Replacements in an antibody Fv against a CobW C-terminal domain

Target, a CobW C-terminal domain-containing protein from Bacillota, possibly one domain of it: MHEAAVSRTVELRPPHPLSAGELEGIVSRLLLRLAEGLSIKGVVPGHIKAFVAEGEPYAAFSCTKPGKVVTRASKDWSGSVFLKPSLSLNVVVFGPAKDEVENLVEKCLVDLPQ

Starting Fv: VH: DVQLQESGPSLVKPSQTLSLTCSVTGDSITTDFWSWIRKFPGNRLEYMGYVNYSGKTEYNPSLKSRISITRDTSKNQYYLDLNSVTTEDTATYYCANLDRDYWGQGTLVTVSA VL: DIVLTQSPATLSVTPGNSVSLSCRASQSVGKFLHWYQQKSHESPRLLIKFTSQSVSGIPSRFSGSGSGTDFTLSINSVETEDFGMYFCQQDDSKPYTFGGGTKLEIK

The site combines helical residues, including E22, I26, R29, R33, E36 and K107, with loops around H16 and S39 and the tail from D111 to Q114. The heavy chain starts against H16, E22, I26, R29 and the tail, while the light chain covers R33 through S39 and reaches L104, K107 and D111. Binder residues carry the prefix H: or L: and are numbered sequentially along each chain; target residues have no prefix. Every structure and binding effect here is computed, and none is measured. Each round modifies the baseline, the best design so far.

Round 1 makes the replacement H:E58->H, for a predicted gain. Neither side chain at this CDR-H2 position holds a steady contact with the target, so contacts do not explain the result. Removing a negative charge from the loop that faces acidic D111 may contribute. H:H58 enters the baseline.

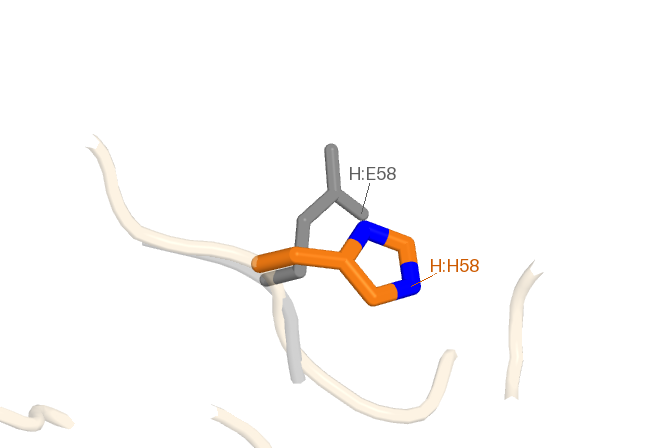
H:E58->H, with no target residue near enough to draw; close-ups show the old side chain in gray, the new one in orange and target residues in blue. The close-ups each come from a single predicted structure, whose polar contacts are dashed; the description keeps to bonds found in a majority of the models.

In round 2, H:S54->N is far inferior by the score. The CDR-H2 serine rests against P113, whereas the asparagine variant cannot be placed on the target with confidence. There may be too little room beside the proline for a larger side chain. Serine stays.

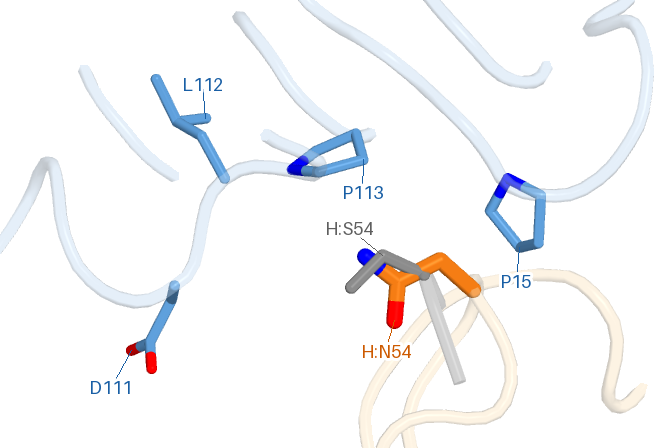
H:S54->N beside target P15, D111, L112 and P113.

Round 3 tries H:D99->Q, a large predicted loss. The CDR-H3 aspartate forms a salt bridge with R29, and no reliable complex emerges with glutamine. The longer, neutral amide can hydrogen bond but cannot balance arginine's charge, which probably matters here. The baseline is unchanged.

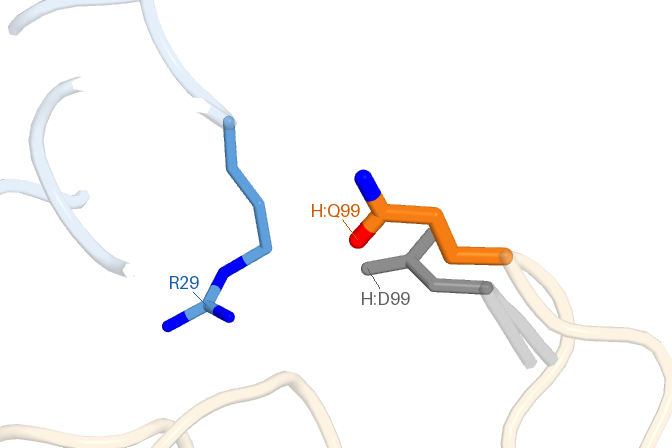
H:D99->Q with target R29.

L:K94->R, in round 4, is expected to help. The CDR-L3 lysine pairs with D111; arginine preserves that salt bridge and also leans on V110. Elsewhere, H:Y50 and H:K56 come to pack against D111, while H:Y53 loses touch with P113. The broad, flat guanidinium group plausibly supplies extra contact surface without giving up the charge. The replacement is kept.

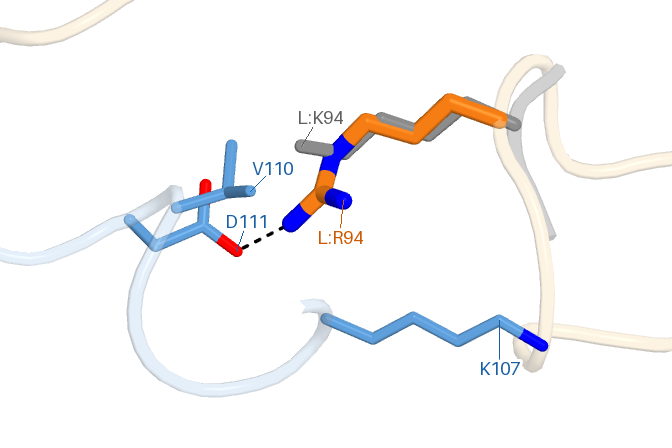
L:K94->R among target K107, V110 and D111.

Round 5, H:K56->F, brings a large predicted loss. In CDR-H2, the lysine hydrogen bonds to the backbone of V110 and L112 and lies against D111. With phenylalanine the binding geometry becomes uncertain. A rigid, nonpolar ring seems poorly suited to exposed backbone carbonyls and a nearby acid, and lysine is retained.

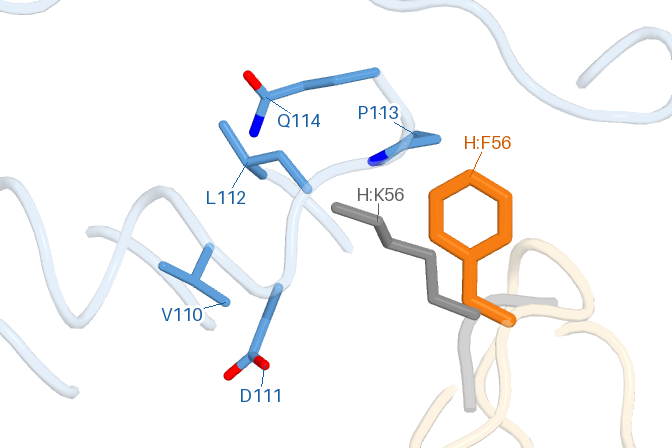
H:K56->F along the target tail, V110 through Q114.

For H:T31->S in round 6, the prediction is essentially level. Neither the CDR-H1 threonine in this baseline nor the serine touches the target steadily. The hydrogen bonds from H:T30 to E22 and from H:K56 to the L112 backbone drop out at no evident cost. The threonine methyl appears to matter little, and the baseline stands.

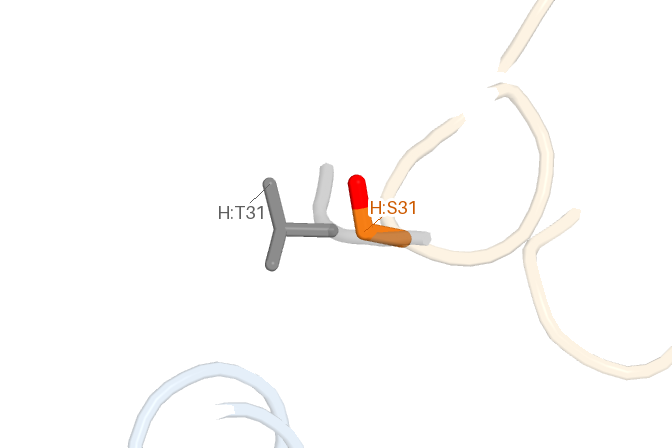
H:T31->S, with no target residue close enough to be shown.

Round 7 tests H:T30->K and is a draw by the score. The CDR-H1 threonine hydrogen bonds to E22, which lysine only grazes despite its complementary charge. H:T31 picks up contact with E22, while H:K56 loses its D111 packing and its bond to the L112 backbone. A flexible cation near an acid does not guarantee a salt bridge. Lysine is not adopted.

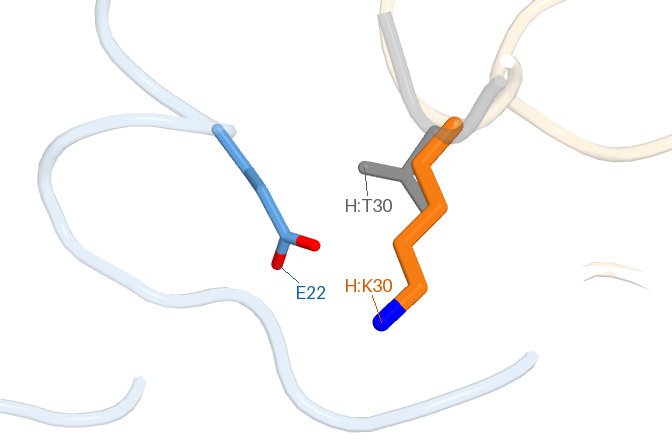
H:T30->K near target E22.

In round 8, H:Y50->H is expected to hurt. The CDR-H2 tyrosine both packs against D111 and hydrogen bonds to it; histidine does neither, probably because it is too short. H:K56 also loses contacts with D111 and L112. New contacts from H:T30 to H16, H:T31 to E22 and H:Y53 to the D111 backbone do not compensate, so tyrosine remains.

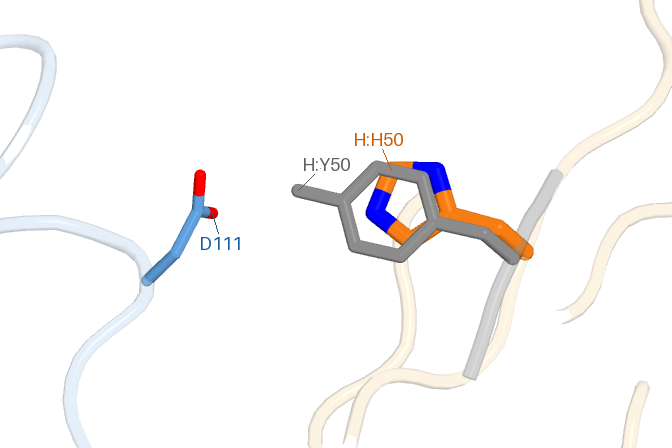
H:Y50->H with target D111.

Round 9 combines H:S54->I/L:F32->Q, and the pair is far inferior by the score. In the baseline, H:S54 meets P113 and the CDR-L1 ring of L:F32 lies against R33, G37 and L104. The variant has no dependable placement. Isoleucine could crowd the proline, as suspected for asparagine, and glutamine gives up a broad aromatic face, but their effects cannot be separated. Both are discarded.

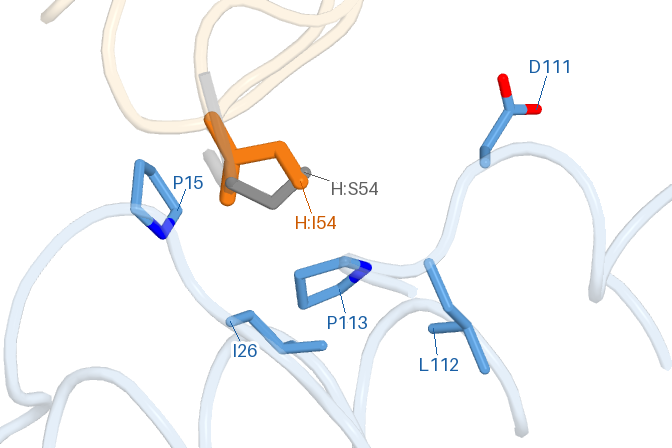
H:S54->I with target P15, I26, D111, L112 and P113.

H:Y53->K follows in round 10, with a large predicted loss. This CDR-H2 tyrosine packs against I26, and the model cannot settle on a complex without it. Lysine likely puts a charge into a largely hydrophobic patch, close to positive R29, while covering less of it. The baseline keeps tyrosine.

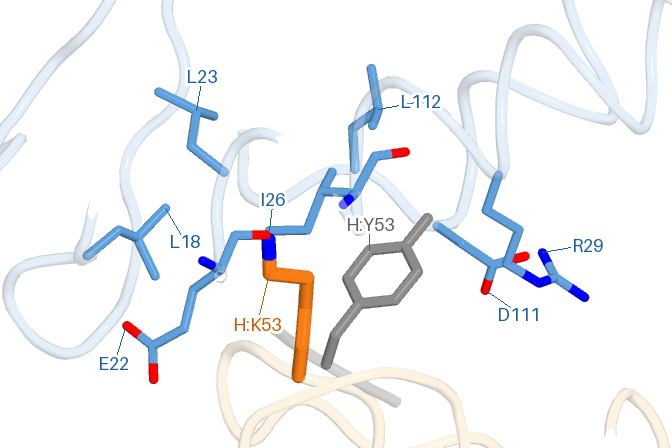
H:Y53->K, laid onto the earlier design's pose, among target L18, E22, L23, I26, R29, D111 and L112.

Round 11 pairs H:F33->L/L:T51->V and comes out superior by the score. In CDR-H1, leucine lies against R29 and D111 just as phenylalanine does, so an aromatic ring seems unnecessary there. In CDR-L2, neither threonine nor valine makes a lasting target contact. H:T31 gains contact with E22, H:N52 trades a bond to the D111 backbone for packing on that residue, and H:K56 loses its V110 bond and D111 packing. These shifts offer no clear explanation, and neither replacement can be credited alone. Both join the baseline.

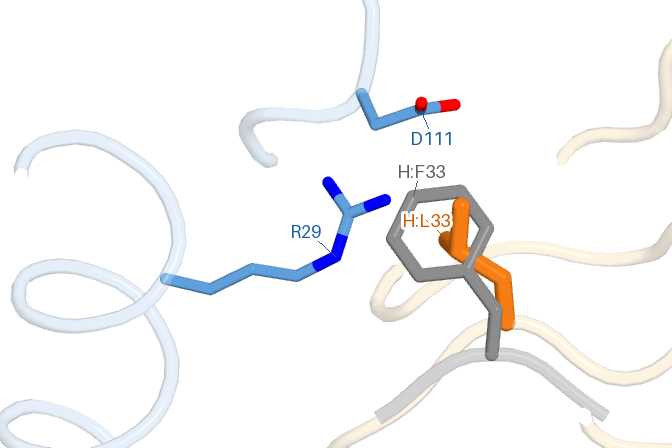
H:F33->L beside target R29 and D111.

Round 12 makes H:Y50->F, which is expected to hurt badly. Phenylalanine keeps the ring but lacks the hydroxyl that bonds to D111, and the complex is no longer confidently modelled. Together with the histidine result, this suggests that D111 needs a hydrogen-bond donor held at tyrosine's reach. Tyrosine stays.

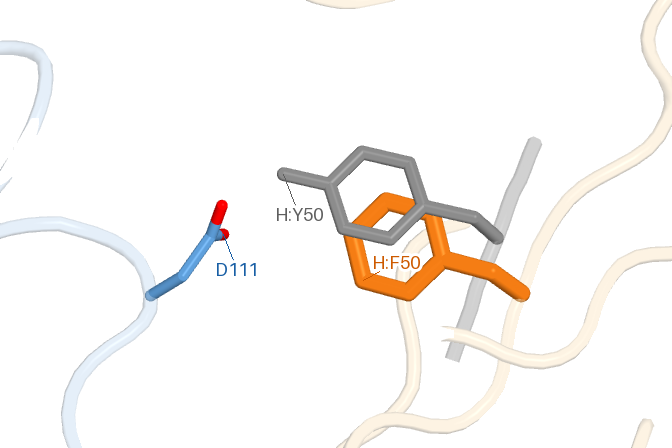
H:Y50->F facing target D111.

With H:T30->H, round 13 gives a predicted gain. Threonine in this baseline touches H16 and hydrogen bonds to E22, and histidine does both too. The differences lie nearby: framework residue H:T73 now packs against H16 and hydrogen bonds to it, and H:Y53 gains contact with L112 while leaving R29. The imidazole may settle this edge of the interface in a way that threonine and flexible lysine do not. It is carried forward.

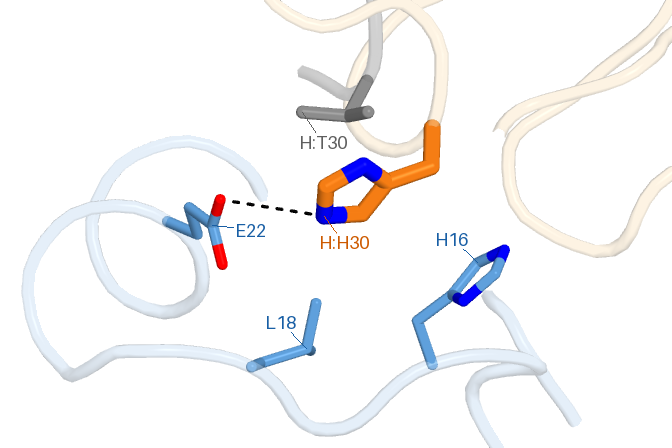
H:T30->H with target H16, L18 and E22.

In round 14, L:D92->N produces a large predicted loss. The CDR-L3 aspartate forms a salt bridge with K107, and the asparagine variant finds no trustworthy binding position. Since the two side chains are nearly the same shape, the missing charge is the likely cause. Aspartate is retained.

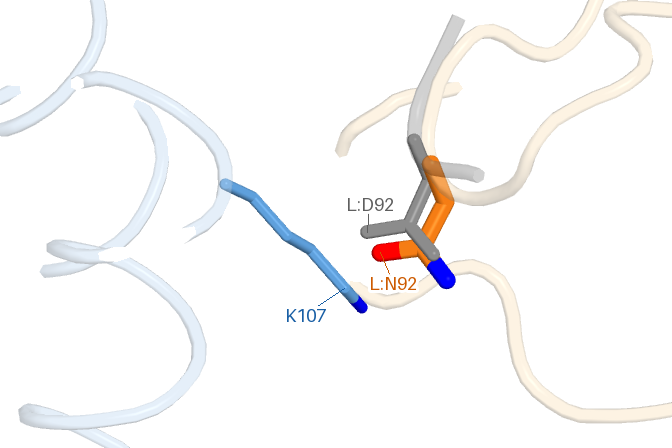
L:D92->N with target K107.

Round 15, L:F50->L, is far inferior by the score. Both side chains at this CDR-L2 position pack against E36, so the contacts alone do not account for the drop. A flat ring may cover the helix surface better than branched leucine. The baseline does not change.

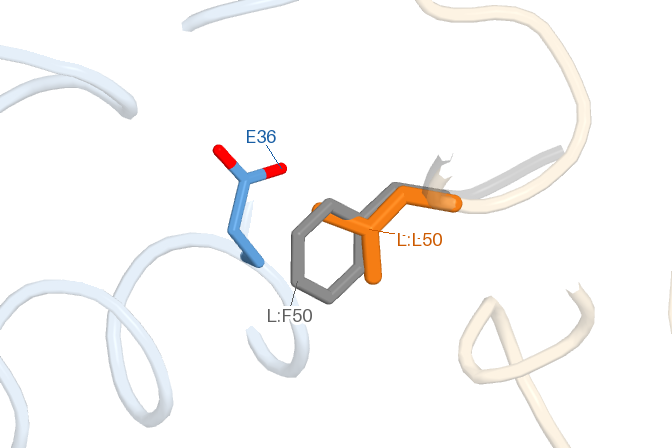
L:F50->L against target E36.

The best design is the baseline from round 13, carrying H:T30->H/H:F33->L/H:E58->H/L:T51->V/L:K94->R. It is far superior to the start by the score, and its interface is modelled with confidence.

Final Fv: VH: DVQLQESGPSLVKPSQTLSLTCSVTGDSIHTDLWSWIRKFPGNRLEYMGYVNYSGKTHYNPSLKSRISITRDTSKNQYYLDLNSVTTEDTATYYCANLDRDYWGQGTLVTVSA VL: DIVLTQSPATLSVTPGNSVSLSCRASQSVGKFLHWYQQKSHESPRLLIKFVSQSVSGIPSRFSGSGSGTDFTLSINSVETEDFGMYFCQQDDSRPYTFGGGTKLEIK

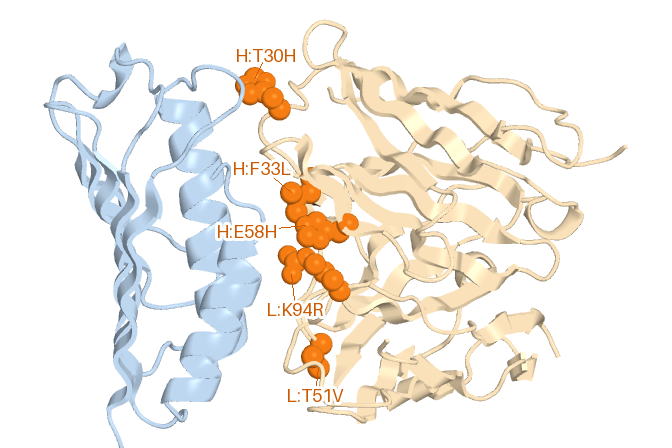
The whole final complex, with the target in pale blue, the binder in pale orange and the side chains that differ from the start as orange spheres.

Against this target, the predictions favor matched charges: aspartate at H:99 for R29, aspartate at L:92 for K107, and arginine at L:94 for D111 and V110. L:D91 also pairs with R33, and L:K31 and L:Q53 hydrogen bond to S39 and E36, though none of these three is varied. D111 is a hub, met by the hydroxyl of H:Y50, by H:N52 and by H:L33, where leucine serves in place of a ring. The predictions also favor tyrosine at H:53 over I26 and the tail, phenylalanine at L:50 against E36, a small serine at H:54 beside P113, and histidine at H:30 by H16 and E22. Histidine is preferred to glutamate at H:58 despite making no steady contact. L:F32 covers R33, G37 and L104, but is only tested in a pair. The changes expected to hurt are neutralizing H:D99 or L:D92, removing the H:Y50 hydroxyl, enlarging H:S54, putting lysine at H:53 or phenylalanine at H:56, and trading the L:F50 ring for leucine.